# Mutating a nanobody against a DUF7793 domain-containing protein

Target, a DUF7793 domain-containing protein: MDEASTVTCTFRRDAQGVVHAVMRAGCEMTLADAKENVAMIFALGSSQRSRVLVDMRGVRSQTRDARQYFAGAEAEKATLAVALLIGSPVSRVLANFFLRLSPQRIPTALFTDEEAAIVWLVEQQA

Starting nanobody, numbered sequentially rather than by an antibody scheme: QVQLVETGGGLVQPGGSLRLSCTASGFTGSIEDGTWYRQAPGKQRELVAVIIGESGYTNYTDSVRGRFTISRDNTKNMVYLQMNSLKPEDTAVYYCNVNLSPSWGQGTQVTVSS

Co-folded model of the target and the binder:
Amino acid sequence: MDEASTVTCTFRRDAQGVVHAVMRAGCEMTLADAKENVAMIFALGSSQRSRVLVDMRGVRSQTRDARQYFAGAEAEKATLAVALLIGSPVSRVLANFFLRLSPQRIPTALFTDEEAAIVWLVEQQA
Amino acid sequence: QVQLVETGGGLVQPGGSLRLSCTASGFTGSIEDGTWYRQAPGKQRELVAVIIGESGYTNYTDSVRGRFTISRDNTKNMVYLQMNSLKPEDTAVYYCNVNLSPSWGQGTQVTVSS
Repeated sequence: MDEASTVTCTFRRDAQGVVHAVMRAGCEMTLADAKENVAMIFALGSSQRSRVLVDMRGVRSQTRDARQYFAGAEAEKATLAVALLIGSPVSRVLANFFLRLSPQRIPTALFTDEEAAIVWLVEQQA
Repeated sequence: QVQLVETGGGLVQPGGSLRLSCTASGFTGSIEDGTWYRQAPGKQRELVAVIIGESGYTNYTDSVRGRFTISRDNTKNMVYLQMNSLKPEDTAVYYCNVNLSPSWGQGTQVTVSS
């Protein structure tokens, strides 16, 4: 299984092992959505930590507890490095919130160019 | 510490059925997420089926869609994989995972042969 979806995201794992999590257009994420999305990333990563591209360009909102969950210890179990792909003022605000809360041991960076984000991700050490 | 025990594997003829069970212990709360993987000799472990979240959203790899069904029973802390219409290419060791566990069980062997 290299492709999957949840209510708020679509997912694929590419040939380089990067998990792409694409937020659906207009999605409003709750804590339940955050938990489901992290679990899907973990499953696609074979129950290991992955390099993750999070395409936030479609997001409309995330609740406070959802934002905290993405930056918390449970979400960390699924990630080696996170690239946040932004495009709207909302996505920029939410991505910056995540960046400020992210554990320092998880490399995290913001991008407006998907190809640059992937290049950066594959260079992060396991 | 989460402990996972897979059971229900065996030798079966093509077209047969098996039901795999995953017993999970050593965690608090209920099963929120369950997964099944399989690994054939000389191949990488592949994701077979997921059951995710309170809603119980399910998904399957294309080669098993319509033949396999994942389910869970939170009263018993169990995850199941019902495997119907088995084919030789389903031959593998099957592993489960629950709730973002870093642990693996020993797996259960499924062999489909005439």

All structures and binding outcomes here are computed predictions, not measurements.

## N59K and S101Y

The binder gets two mutations: N59K in CDR2, where asparagine rests against target M1, and S101Y in CDR3, where serine grazes target F42 and S47. The predicted outcome is a steep decline in binding. No reliable pose emerges to explain it, and the starting design remains the parent.

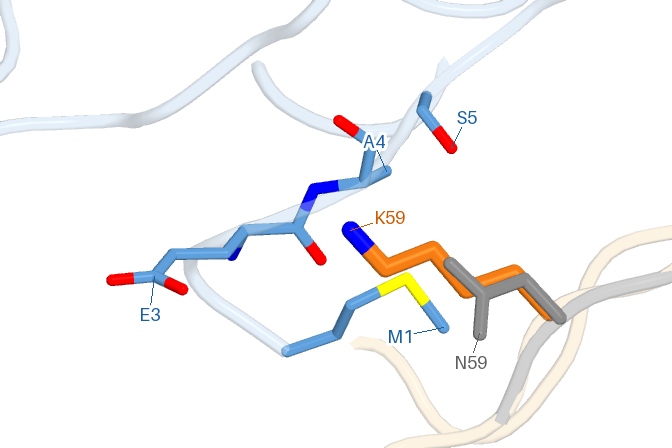
N59K overlaid on the parent's pose, with the old side chain gray, the new one orange, and target M1, E3, A4 and S5 blue. Here and below, any dashes link polar atoms that lie close in one sampled model; the text goes by what most predictions agree on, which may be fewer bonds.

## Y57W and L100F

Binder Y57 touches target S5 and M40, while L100 touches target A39, F42 and E74. The prediction is that Y57W with L100F greatly weakens binding. The pose is too uncertain to blame either mutation.

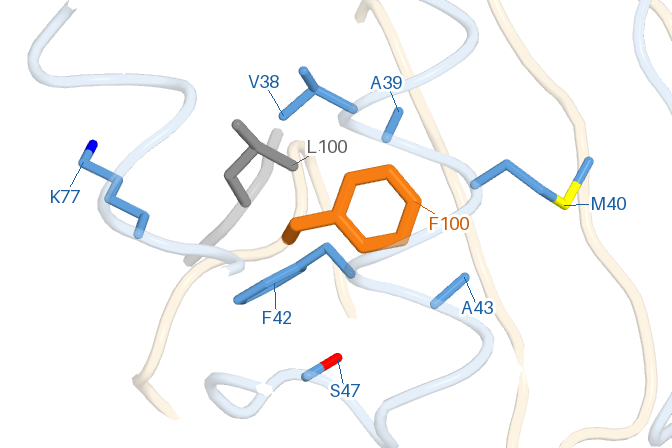
L100F overlaid on the parent's pose, near target V38, A39 and F42.

## G53R, N59S and L100M

Binder G53 skims target E36, N59 meets target M1, and L100 covers target A39, F42 and E74. Computed outcome of the three mutations: a much less stable complex. S59 gains a hydrogen bond to the target's S5 backbone, but M100 keeps only F42, so thinner packing may be responsible.

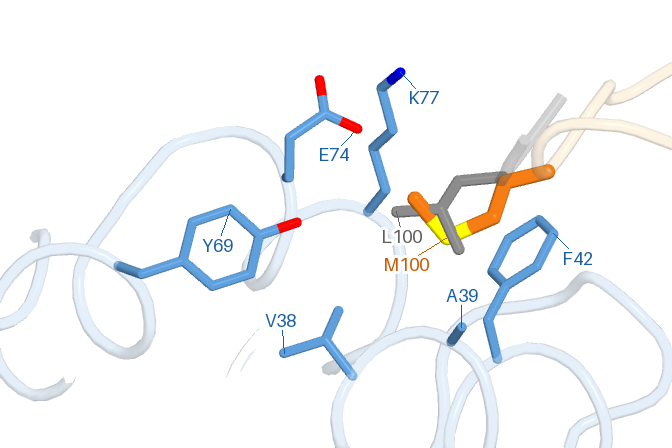
L100M beside target A39, F42 and E74.

## N99G

Binder N99, in CDR3, has no consistent target contact. If N99G is made, binding is predicted to be better, and this variant becomes the parent. Glycine only brushes target F42, and neighboring L100 loses target A39, so the contacts don't explain the gain.

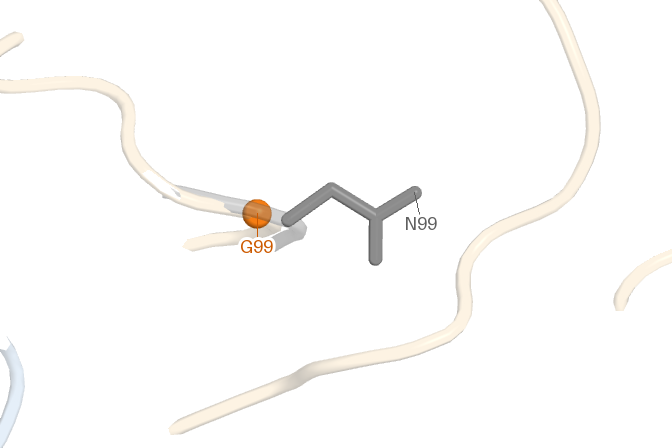
N99G, with no target residue near enough to draw.

## V50G, N97T and L100N

Three binder residues change: V50 grazes target M40 and A43, N97 hydrogen-bonds to target S47, and L100 now lies against target F42, E74 and K77. The result is a sharp drop in predicted binding, with no dependable pose. Removing two hydrophobic side chains at once is a plausible cause.

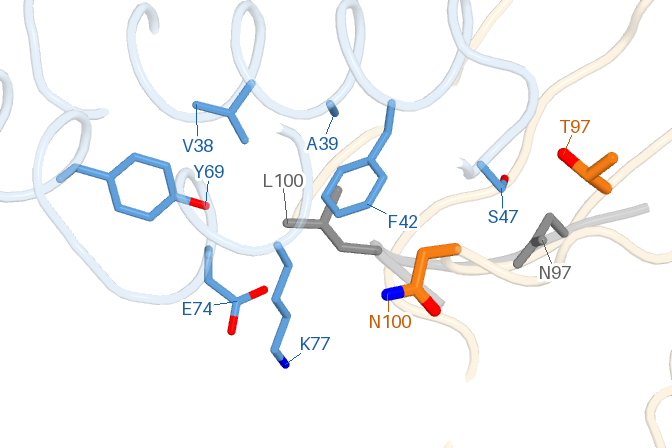
L100N and N97T near target F42, S47, E74 and K77.

## D33F, Y57R and L100Y

Binder D33, in CDR1, sits on target A39; Y57 contacts target S5 and M40; L100 contacts target F42, E74 and K77. The model's guess is that these mutations strengthen binding, and all three carry forward.

F33 covers target A39 and F42, and R57 lies along target T6 and V7. Y100 keeps leucine's partners, adds target V38 and hydrogen-bonds to the A39 backbone. Aromatic rings probably suit this largely nonpolar helix face, though no single mutation can take the credit.

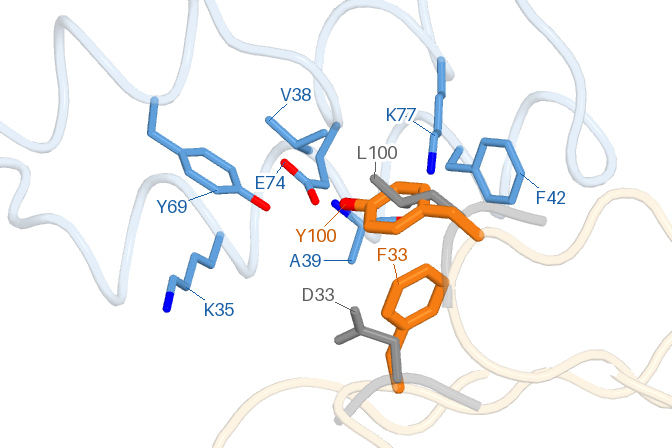
L100Y and D33F near target V38, A39, F42, E74 and K77.

## I52V, E54D and R57N

In CDR2, I52 presses on target E36, E54 grazes it, and R57 meets target T6 and V7. Modeled outcome of the trio: a complex about as stable as before, so the parent stays. V52 adds target A39 and M40 while D54 and N57 make little contact, so gains and losses may cancel.

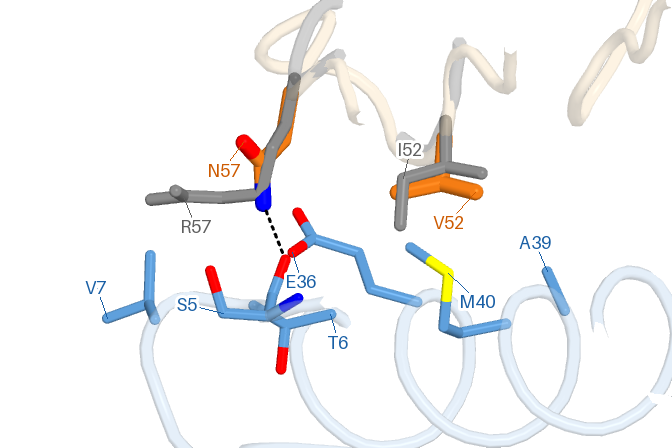
R57N and I52V near target T6, V7, E36 and M40.

## E54Y and N59M

Binder E54 skims target E36, while N59 nestles among target M1, A4 and M40 and hydrogen-bonds to the S5 backbone. With E54Y and N59M, binding is expected to be poorer. Y54 reaches target A32, and M59 touches target S5, T6 and M40. Methionine's side chain cannot replace that hydrogen bond, which may outweigh the new contacts.

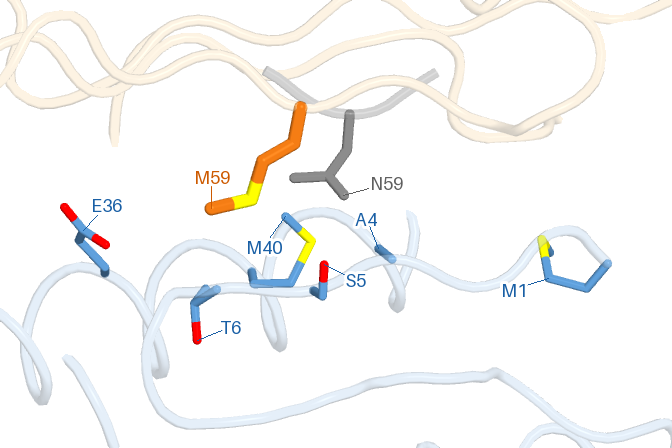
N59M among target M1, A4, S5, T6 and M40.

## S55R and Y100F

The binder changes at S55, which brushes target E36, and Y100, which spans target V38, F42, E74 and K77 and bonds to the A39 backbone. Predicted binding is essentially unchanged, and neither mutation is kept.

R55 forms salt bridges with target D33 and E36, while F100 retains the packing without the hydrogen bond. Either the ring matters more than its hydroxyl, or gains elsewhere compensate.

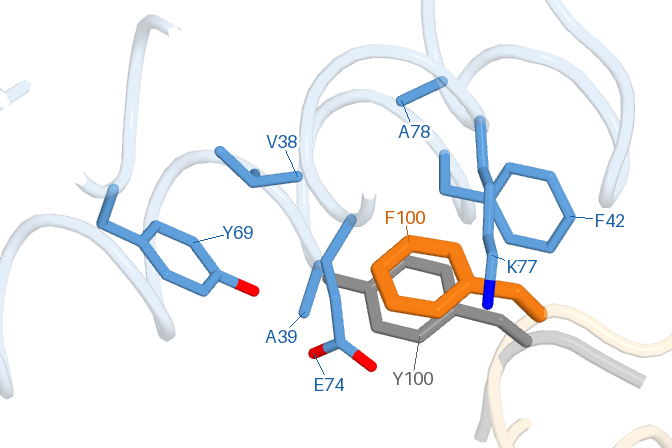
Y100F beside target V38, A39, F42, E74 and K77.

## R57S, N59S and Y100V

Binder R57 and N59 hold the target's N-terminal loop, and Y100 covers the patch around target F42. The prediction is that shrinking all three severely weakens binding. S57 loses steady contact, S59 keeps only its bond to target S5, and V100 reaches only F42. These side chains are probably too short.

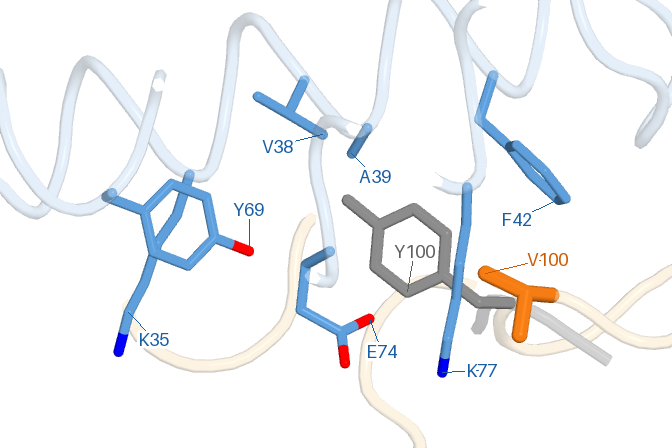
Y100V near target V38, F42, E74 and K77.

## Y100K and S101A

Binder Y100 occupies the target's F42 patch, while S101 lightly touches target F42 and S47. Computed outcome of Y100K with S101A: a strongly destabilized complex. Neither new residue holds a contact, and framework Y37 loses its hydrogen bonds to target S47, suggesting that the disruption spreads beyond CDR3.

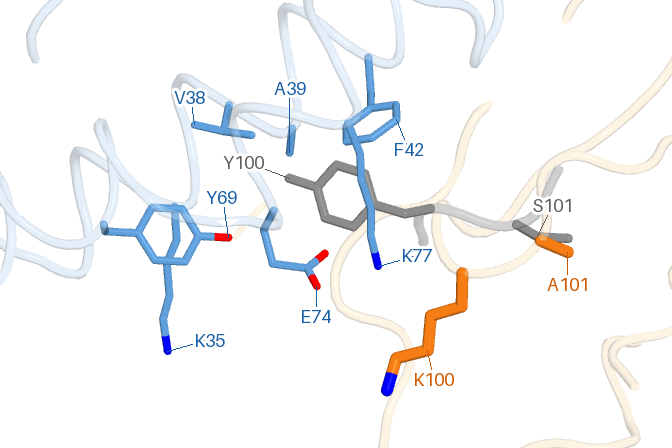
Y100K and S101A near target V38, F42 and E74.

## G53P and N97Y

Binder G53 and N97 make only glancing contact with target E36 and S47, respectively. If both mutations are made, predicted binding is comparable, so the parent stays. P53 meets target K35, E36 and A39, and Y97 meets target F42 and S47. The contacts don't show why this extra packing brings no benefit.

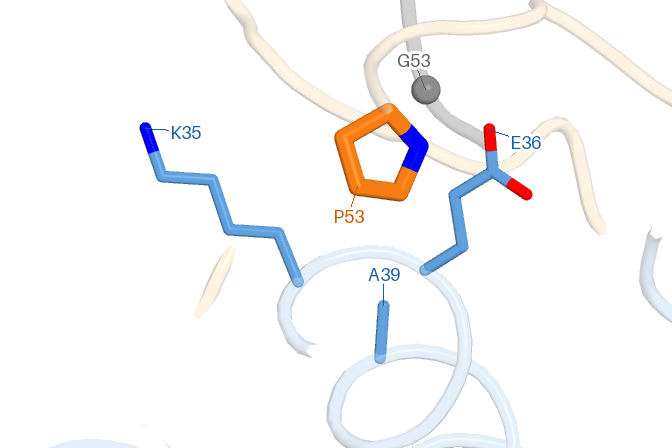
G53P beside target K35, E36 and A39.

## I52V

One change is made to the binder: I52V, trimming a side chain that leans on target E36. The outcome is a decline in predicted binding. Valine still touches E36 and adds target A39, so the contacts offer no explanation. Its earlier companions, E54D and R57N, may have masked this cost.

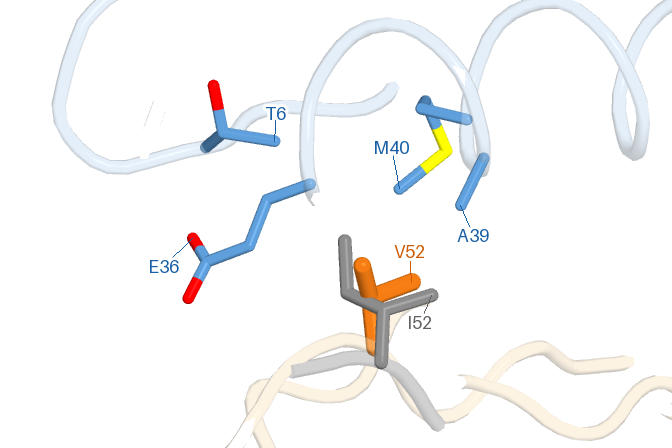
I52V near target T6, E36, A39 and M40.

## S55Y and Y100K

Binder S55 grazes target E36, and Y100 lies across target V38, F42, E74 and K77. The model's guess is that S55Y with Y100K weakens binding. Y55 finds no steady partner. K100 touches F42 and forms a salt bridge with E74, but binder Y37 again loses its bonds to target S47. A charge pair seems a poor substitute for the ring.

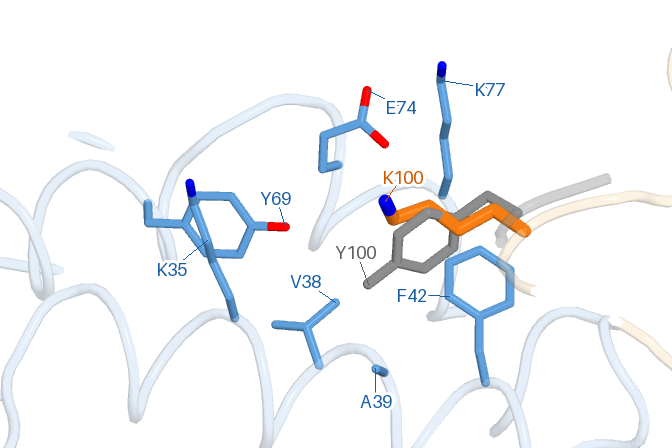
Y100K near target V38, F42, E74 and K77.

## R57Y

R57Y restores the binder's original tyrosine where arginine lies against target T6 and V7. Modeled outcome: a less stable complex. Y57 hydrogen-bonds to the target's S5 backbone, while binder N59 loses its own bond there and its contact with target A4. Arginine may help partly by leaving that backbone to N59.

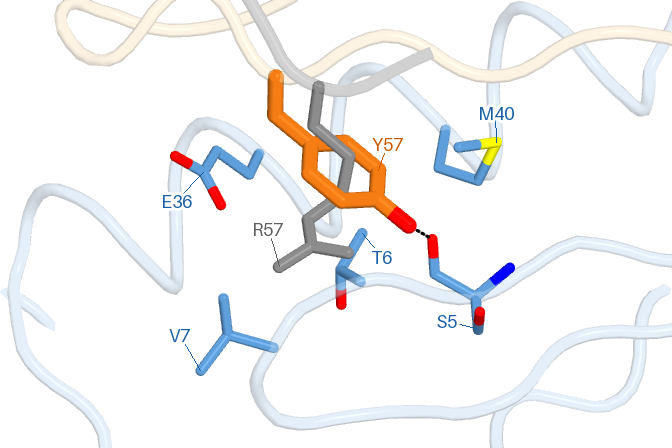
R57Y beside target S5, T6 and V7.

## V50E, I52W and Y100H

Binder V50 rests on target M40 and A43, I52 on target E36, and Y100 on the target's F42 patch. With all three mutated, binding is expected to be far poorer. There is no trustworthy pose, though putting a charge against nonpolar M40 and A43 could be costly.

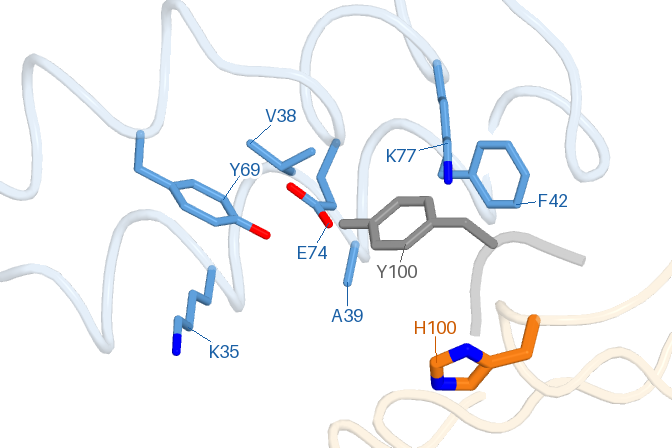
Y100H overlaid on the parent's pose, near target V38, F42 and E74.

## E32F and S101N

The binder changes at E32, a CDR1 residue without a steady partner, and S101, which skims target F42 and S47. The predicted outcome is improved binding, and both mutations are kept.

F32 settles against target K35 and E36, while N101 remains peripheral. Binder I52 gains target A39 and M40, and binder N97 regains its hydrogen bond to target S47. The new ring looks the likelier contributor, but neither mutation is tested alone.

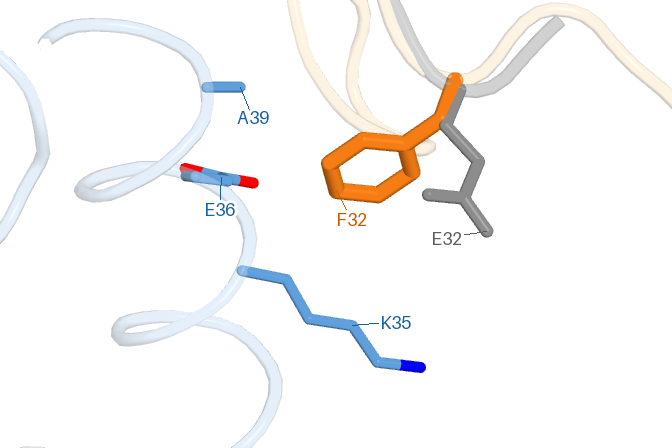
E32F beside target K35, E36 and A39.

## The final design and what this target wants

The best design carries E32F, D33F, Y57R, N99G, L100Y and S101N. It has a confidently modeled interface and is predicted to bind far better than the start.

Final sequence: QVQLVETGGGLVQPGGSLRLSCTASGFTGSIFFGTWYRQAPGKQRELVAVIIGESGRTNYTDSVRGRFTISRDNTKNMVYLQMNSLKPEDTAVYYCNVGYNPSWGQGTQVTVSS

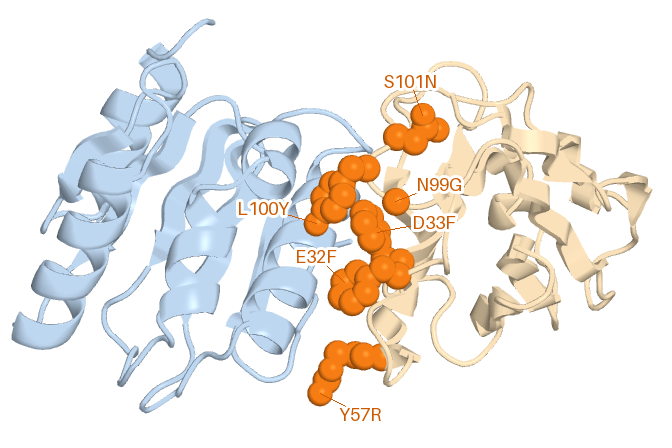
The final complex, with the target pale blue, the binder pale orange and the mutated side chains as orange spheres.

The predictions favor aromatic rings along the target's K35 to F42 helical stretch: phenylalanine at binder positions 32 and 33, and tyrosine, or possibly phenylalanine, at 100. Beside them, they favor keeping hydrophobic V50 and I52. At the target's N-terminal loop, they prefer arginine over tyrosine at binder 57, and at 59 an asparagine that both packs and hydrogen-bonds. Glycine is preferred to asparagine at 99, for reasons the contacts leave open. Framework Y37, L47 and W104 cover the target's A43 to S47 region, though no variant tests them.

The predictions disfavor trimming I52 to valine. They also disfavor variants with small or charged residues at binder 50 or 100, although those mutations always come with others. Extra contacts or salt bridges do not by themselves ensure better predicted binding.